# Editing an antibody Fv against an OmpR/PhoB-type domain, step by step

The target is a bacterial OmpR/PhoB-type domain-containing protein, and the binder is an antibody Fv.

Target sequence: MGKIFVLSVTDHEEYILSRIMEIIATEPGFDHTVSSHPCNILVFPGLELRLKERTVHRNGELISMTHREFATLAYLANHPSWVFSAGQIYEEVWGGDGENCGTAVASVIGQIRRKLTPDMPKAGYIRTVLGSGYKFEVPQGMAE

Starting binder, heavy and light variable domains: VH: QVQLQQSGTELKKPGASVKISCKATGYTFTDAFMEWIKQRPGHGLEWIGEIDPFDGKTNYNENFKGKATFTANTSSNTVYMQLSSLTSEDSAVYYCARSLWDLPPDYWGQGTLVTVSA VL: DIVMTQSQKFMSTSVGDRVSVTCKASQNVYDFLAWYQEKPGQSPKTLIYSANKRFSGVPDRFTGSASGTDFTLTITNVQSEDLAEYFCQQNYGLPLTFGGGTKLEIK

A model of the two together, with the target as the first chain:
């Protein structure tokens, strides 16, 4: 009968996780798997997401985001260039399926765009893929 | 189905003003920009600006600042453009068109002819 | 402002032909380019967005392509209902700007 152990550490305490993983790695006959996890900080030209703090910085300035706005932006930004349907975004952020999910998602996307690129609404970080959904993409021309 | 219905033809004298309406149906009014485009005979299409109906924020082409003013009424799903101090250069067909944020204008109104003559 | 130039103002063709309408941007607009069709007595309709993607309901005979700042709308197997004016438009930067238009006549 196996046992489950769950450990949650703060950023200051990550050295503890490293020490535990060293012990596990040196144990003969112990099978272990390390799954990749989202980074603590996502950095793009002009944009920084701090996932544990749930904060967004645009050109160094903190941008106020609602819970759903941040969760949506982080979901897309963890998978740059991947296209997610409104339904996929809704399920991830709202926690279930729902009728009219396209309207709710479109509204949140609009607010993210207004907050991140208020003077560049046509060249923001979230790109619409008509008929398919939305993707995170660094605005063309900004990365140079 | 998305439909944009504009107000009818206007005949005006120089120095007057005009207010054109654009009523939107078939989509959530606050989930898209509304663009305004001017078309003069022989001069092609010129972007006047856009309004976000959600919060009323506007972006104007510099050439139309002081000429055009946009407003939105979310209770009636209607955007308005007012043109002030009309001259013969303002004689044109004016279109409203919806755009889904970073996408170009996709659905266009039928156009409103404004004629300015003494 | 980004200038969009359509150097040919008029083109004449016959049913079944292949024609190309060209548009040049004064600076890089990447794929933020659309093509519109305006038939006589009708408001403009979207044909192509993102330089090469067909809008819903647009026949396969309409194709968009790009090379740097040079953009092309190609119409194959031209039909009589393709009598229209064709405009390019960039949506990379504000103000949004349109090409001067190309009128296509069908003989």
């Amino acid at each position: 009968m196996g046992k489950i152990f769950v450990l949650s550490v703060t950023d200051h305490e990550e050295y503890i996780l490293s020490r535990i993983m060293e012990i596990i790695a040196t144990e003969p006959g112990f099978d272990h798997t390390v799954s990749s996890h989202p980074c603590n900080i996502l950095v793009f030209p002009g944009l920084e997401l701090r996932l544990k703090e749930r904060t967004v910085h645009r050109n160094g300035e903190l941008i106020s985001m609602t819970h759903r706005e941040f969760a949506t932006l982080a979901y897309l930004a963890n998978h740059p260039s991947w296209v997610f349907s409104a339904g996929q975004i809704y399920e991830e952020v709202w926690g279930g399926d729902g009728e009219n999910c396209g309207t709710a998602v479109a509204s949140v996307i609009g607010q993210i765009r207004r907050k991140l690129t208020p003077d560049m609404p046509k060249a923001g970080y979230i790109r619409t893929v008509l008929g398919s959904g939305y993707k995170f993409e660094v605005p063309q021309g900004m990365a140079e | 189905q998305v439909q944009l219905q504009q107000s009818g033809t206007e005949l005006k004298k120089p120095g007057a003003s005009v207010k054109i309406s654009c009523k939107a149906t078939g989509y959530t009014f606050t989930d898209a920009f509304m663009e305004w485009i001017k078309q003069r005979p022989g001069h092609g299409l010129e972007w006047i600006g856009e309004i976000d109906p959600f919060d009323g924020k506007t972006n104007y082409n510099e050439n139309f600042k002081g000429k055009a003013t946009f407003t939105a009424n979310t209770s009636s799903n209607t955007v308005y453009m007012q043109l002030s101090s009309l001259t013969s250069e303002d004689s044109a067909v004016y279109y409203c068109a919806r755009s889904l944020w970073d996408l170009p204008p996709d659905y266009w109104g039928q156009g409103t002819l404004v004629t300015v003559s003494a | 402002d980004i200038v969009m130039t359509q150097s040919q103002k008029f083109m004449s063709t016959s049913v079944g032909d292949r024609v190309s309408v060209t548009c040049k941007a004064s600076q890089n607009v990447y794929d933020f380019l659309a093509w519109y069709q305006e038939k006589p007595g009708q408001s403009p309709k979207t044909l192509i967005y993102s330089a090469n993607k067909r809008f819903s309901g647009v026949p396969d005979r309409f194709t968009g392509s790009a090379s740097g700042t040079d953009f092309t709308l190609t119409i194959t197997n031209v039909q009589s209902e393709d009598l229209a004016e064709y405009f390019c438009q960039q949506n990379y930067g504000l103000p949004l700007t349109f090409g001067g238009g190309t009128k296509l006549e069908i003989k």

The complexes here are computer models, and every verdict on binding is read from those models, not from an experiment. H: and L: mark the binder's heavy and light chains, residues are numbered sequentially along each chain shown, and "the parent" is the best design so far.

## 1. H:F54W

With H:F54W, the predicted affinity of the binder for the target stays where it was. The parent is still the starting design.

Position 54 sits in CDR-H2. In the parent, F54 packs against the target's Q111 and R114, two helix residues, and W54 packs against the same pair. Elsewhere, L:L96 loses its packing on the target's K122. The likely reason for the flat result is that one large aromatic ring replaces another, so the surface offered to the helix keeps its character.

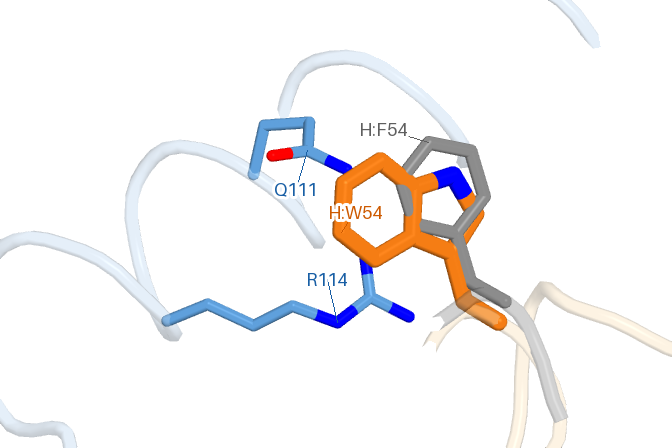
H:F54W beside the target's Q111 and R114, with the old side chain in gray, the new one in orange and the target in blue. Here and below, any dashes link polar atoms that lie close in one sampled model; the text counts only contacts that most of the models share.

## 2. L:D31N + L:L94N

Here is the call for L:D31N + L:L94N: predicted binding is up, by a plain margin. Both edits go into the new parent.

D31, in CDR-L1, forms a salt bridge with the target's R127. N31 has no charge to offer and sits only at the edge of contact with the target's Q140. L94, in CDR-L3, packs on the target's P121, while N94 has no steady contact with the target. On the heavy chain, F33 now also packs on K122 and W101 on P121, but W101 loses a backbone hydrogen bond to K122, D102 stops packing on K122, and L:F32 stops packing on R127.

On paper, the edited residues lose more than they gain, so the contacts don't explain the gain. The edits came together, and neither can be credited alone.

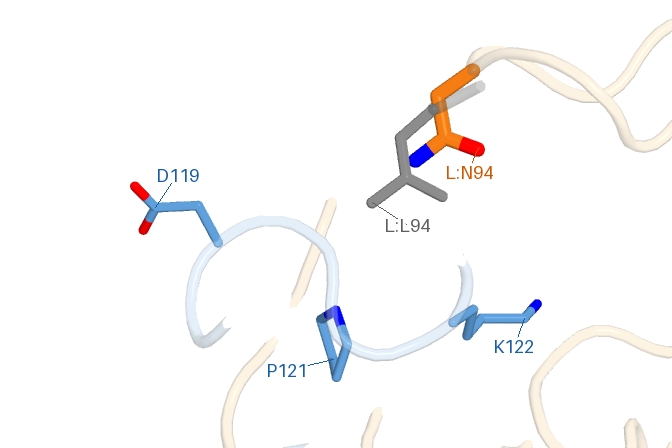
L:L94N, with the target's D119, P121 and K122 drawn.

## 3. H:L103V

H:L103V is modelled next, and its predicted affinity reads down, by a large margin. The parent keeps L103.

This residue is in CDR-H3, where L103 packs on the target's T128 and L130. V103 packs on the same two residues, so the list of contacts looks unchanged. Valine is smaller than leucine, though, and probably fills the space beside them less well.

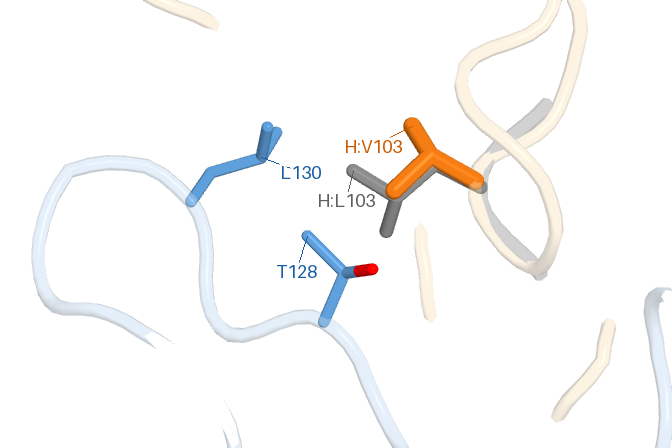
H:L103V, with the target's T128 and L130 drawn.

## 4. L:N31Q

L:N31Q on this binder is predicted to bind the target just like the parent. The parent keeps N31.

This is the CDR-L1 position edited in step 2. N31 only grazes the target's Q140. The longer Q31 reaches E137 as well, but both contacts are marginal. The side chain stays polar and uncharged, and the extra length seems to find nothing firm to hold.

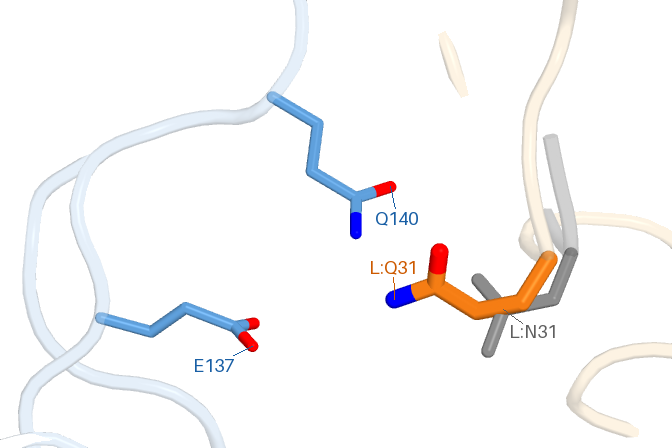
L:N31Q, with the target's E137 and Q140 drawn.

## 5. H:F54N + L:F32Y

The effect of H:F54N + L:F32Y on predicted binding is negative, by a plain margin. Neither edit is kept.

In CDR-H2, F54 packs on the target's Q111 and R114, and N54 has no steady contact with the target at all. In CDR-L1, F32 lies at the fringe of R127 and Q140, while Y32 makes a hydrogen bond to R127 and packs on Q140. So one position loses its contacts as the other gains some. Asparagine is small and polar, and a plausible reading is that it can't replace the broad ring over the helix. This pair alone can't prove which edit does the harm.

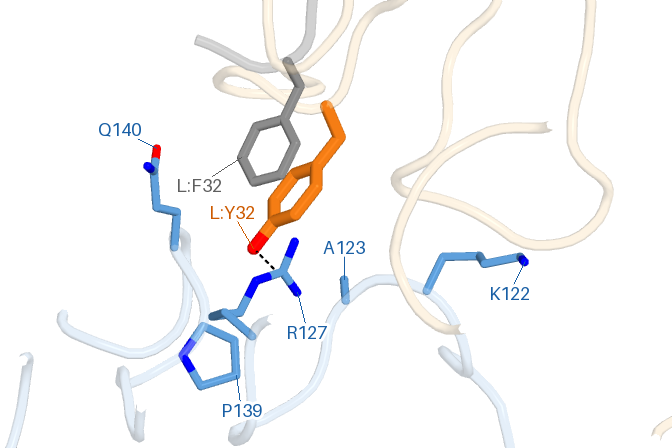
L:F32Y, with the target's K122, A123, R127, P139 and Q140 drawn.

## 6. L:N31S

Once L:N31S is made, the binder is predicted to grip the target about as tightly as the parent does. The parent keeps N31.

N31's faint touch on the target's Q140 disappears, as S31 has no steady contact with the target. Together with step 4, this suggests that an uncharged polar residue here can be longer or shorter with little consequence, probably because it does so little at the interface.

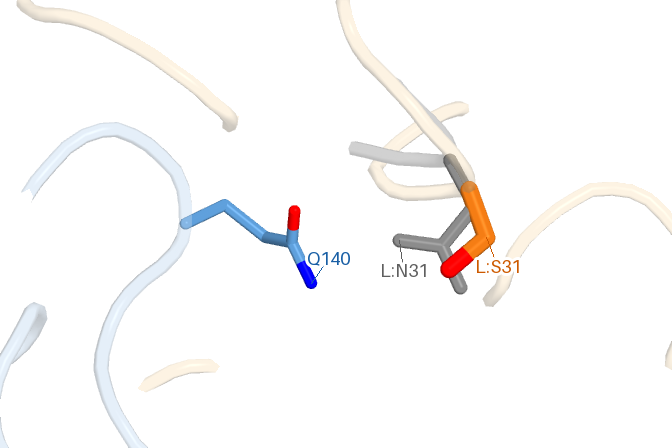
L:N31S, with the target's Q140 drawn.

## 7. H:F33A

With H:F33A, the predicted affinity of the binder for the target falls, and by a lot. The parent keeps F33.

F33 sits in CDR-H1 and packs on the target's P121 and K122, both in a loop. The model can't place A33 reliably, so its contacts can't be read. Alanine has no ring and very little bulk, so the packing on that loop is probably what is lost.

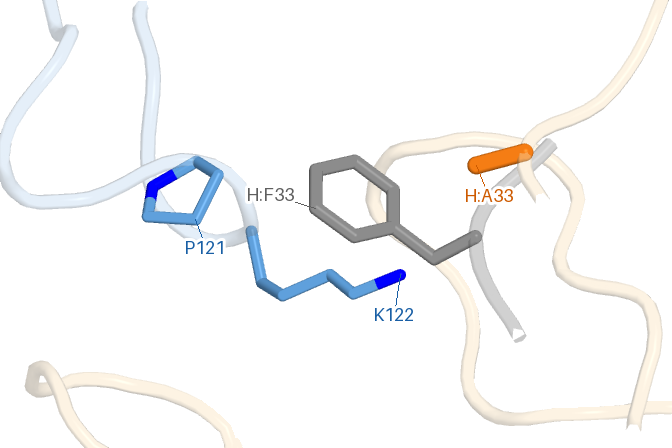
H:F33A, with the target's P121 and K122 drawn.

## 8. H:D31L + H:D55N

Here is the call for H:D31L + H:D55N: predicted binding is up, by a large margin. Both edits join the parent.

D31, in CDR-H1, hardly meets the target's A106. L31 packs on T103, A106 and S107, a run of small residues on a helix. D55, in CDR-H2, skims R114, and N55 does the same without the negative charge. The visible change is therefore at position 31, where a greasy side chain suits a patch with no charge to pair with. That makes D31L the likelier source of the gain, but the two edits were never separated.

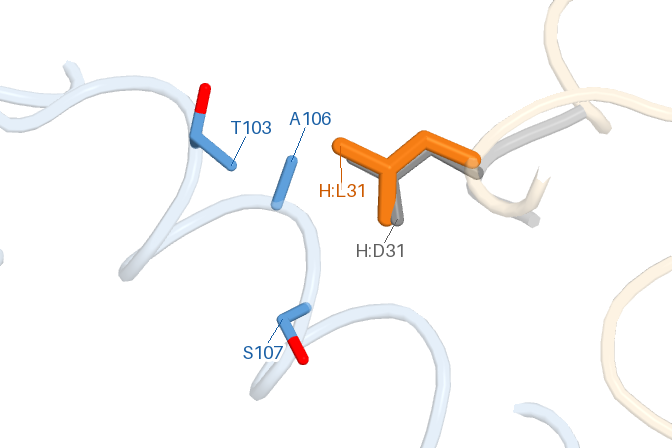
H:D31L, with the target's T103, A106 and S107 drawn.

## 9. L:F32Y

L:F32Y is modelled on its own this time, and its predicted affinity reads flat. The parent keeps F32.

In this parent, F32 packs on the target's Q140. Y32 gives up that packing and makes a hydrogen bond to R127, which looks like an even trade. The result also bears on step 5: since this edit is neutral here, H:F54N becomes the more likely cause of that loss, although the parent has changed in between.

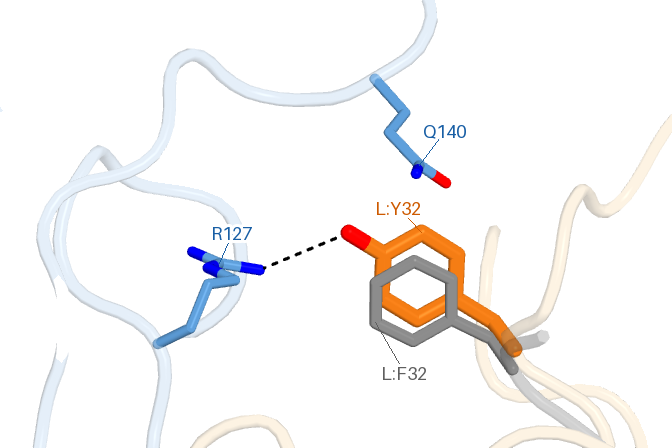
L:F32Y in the current parent, with the target's R127 and Q140 drawn.

## 10. H:L103T

H:L103T on this binder is predicted to bind the target far more loosely than the parent. L103 stays.

T103 still packs on the target's T128 and L130, as L103 does, and L:Y49 gains a side-chain hydrogen bond to the backbone of L130. Neither is enough to hold the prediction up. Threonine is both smaller and more polar than leucine, so it probably makes a poorer partner for the greasy L130.

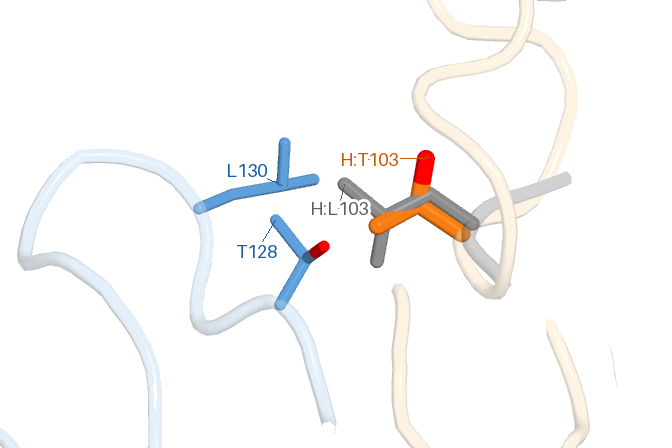
H:L103T, with the target's T128 and L130 drawn.

## 11. L:P95R

The effect of L:P95R on predicted binding is positive, by a plain margin. R95 goes into the new parent.

Position 95 is in CDR-L3, and neither P95 nor R95 has a steady contact with the target. The changes appear elsewhere: H:E50 now packs on K122, and L:N94, right next to the edit, packs on M120. Swapping a rigid proline for a flexible residue may let the loop settle differently, but the contacts don't settle the question.

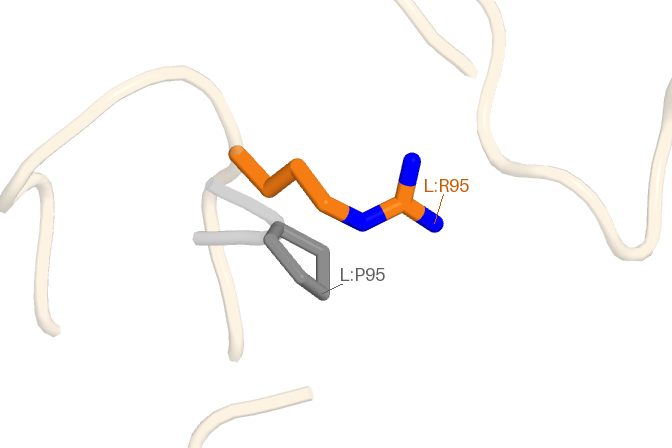
L:P95R, with no target residue close enough to be drawn.

## 12. H:D102Y + L:Y30S

Once H:D102Y + L:Y30S is made, the binder is predicted to grip the target far more loosely than the parent does. Neither edit is kept.

D102, in CDR-H3, forms salt bridges with the target's R113 and R127, packs on R127 and T128, and hydrogen-bonds to T128, including its backbone. Y30, in CDR-L1, packs on Q140 and G141. Neither replacement is placed reliably in the model. Tyrosine lacks the negative charge that answers two arginines, which probably accounts for much of the loss, but the share due to Y30S is unknown.

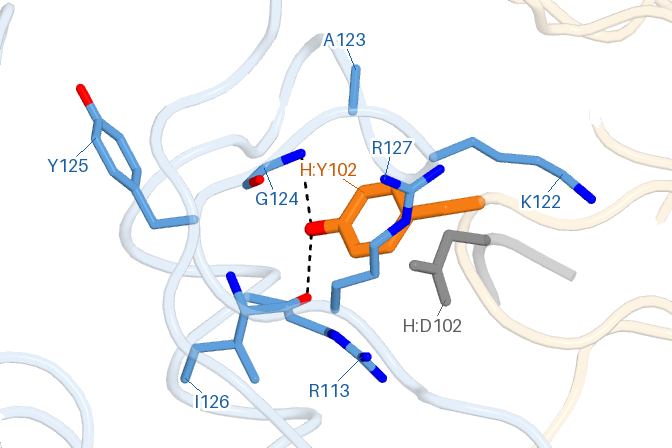
H:D102Y, with the target's R113, K122, A123, G124, Y125, I126 and R127 drawn.

## 13. H:L103R

With H:L103R, the predicted affinity of the binder for the target falls, again by a large margin. The parent keeps L103.

L103 packs on the target's T128 and L130. R103 keeps the packing on T128 and adds a side-chain hydrogen bond to that residue's backbone, but it no longer packs on L130. Arginine is longer than leucine, so bulk isn't what is missing. A charged side chain is probably a poor match for a spot beside a greasy leucine.

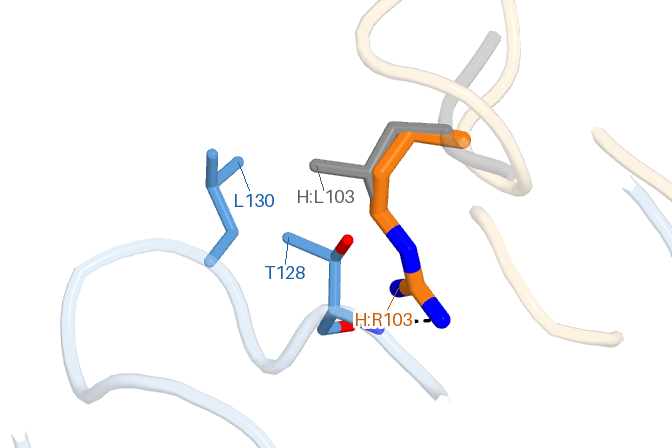
H:L103R, with the target's T128 and L130 drawn.

## 14. H:W101M

Here is the call for H:W101M: predicted binding is down, by a plain margin. The parent keeps W101.

W101, in CDR-H3, packs on the target's G110, R113, R114 and P121. M101 holds on to the first three and loses P121. F33 picks up packing on P121 and D102 packs on R113 and K122, while S99 loses its hydrogen bond to K122. Methionine is greasy but has no aromatic ring, and it probably covers less of this surface than tryptophan does.

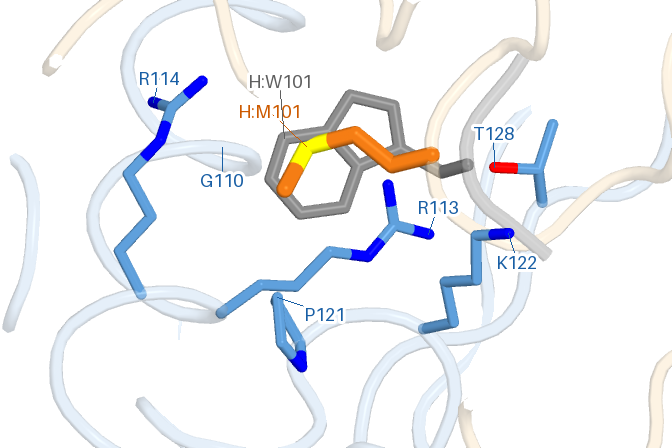
H:W101M, with the target's G110, R113, R114, P121, K122 and T128 drawn.

## The best design

The best design is the parent from step 11. It carries L:D31N, L:L94N, H:D31L, H:D55N and L:P95R, and it is predicted to bind far better than the starting design.

Final binder, heavy and light variable domains: VH: QVQLQQSGTELKKPGASVKISCKATGYTFTLAFMEWIKQRPGHGLEWIGEIDPFNGKTNYNENFKGKATFTANTSSNTVYMQLSSLTSEDSAVYYCARSLWDLPPDYWGQGTLVTVSA VL: DIVMTQSQKFMSTSVGDRVSVTCKASQNVYNFLAWYQEKPGQSPKTLIYSANKRFSGVPDRFTGSASGTDFTLTITNVQSEDLAEYFCQQNYGNRLTFGGGTKLEIK

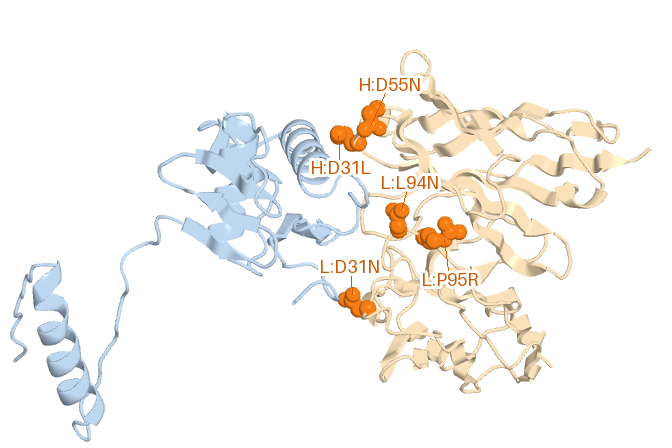
The whole final complex, with the target in pale blue, the binder in pale orange and the side chains that differ from the start as orange spheres.

## What this target wants from a binder

The predictions favor a heavy chain that carries most of the interface. Position 103 is the clearest case: it wants leucine, and valine, threonine and arginine all cost a great deal, so avoid trimming it, making it polar or charging it. Position 33 wants a large aromatic side chain, and alanine is a poor choice. Position 101 favors tryptophan over methionine. Position 54 accepts either phenylalanine or tryptophan, and asparagine is probably a mistake there, though it was only tried alongside another edit.

Charge matters where the target shows its arginines and K122. An acidic residue at H:102 faces R113 and R127, and losing it is probably costly, again with the doubt of a paired edit. H:E35 and H:E50 pair with K122 and H:D52 with R114. None of the three was varied, so keeping them is a sensible inference from the contacts. At H:31, beside T103, A106 and S107, a greasy leucine looks better than an acid.

The light chain is more forgiving where it was tested singly. L:31 accepts asparagine, glutamine or serine, and L:32 accepts phenylalanine or tyrosine. Arginine at L:95 is favored without touching the target, a reminder that a contact list doesn't capture everything a prediction responds to.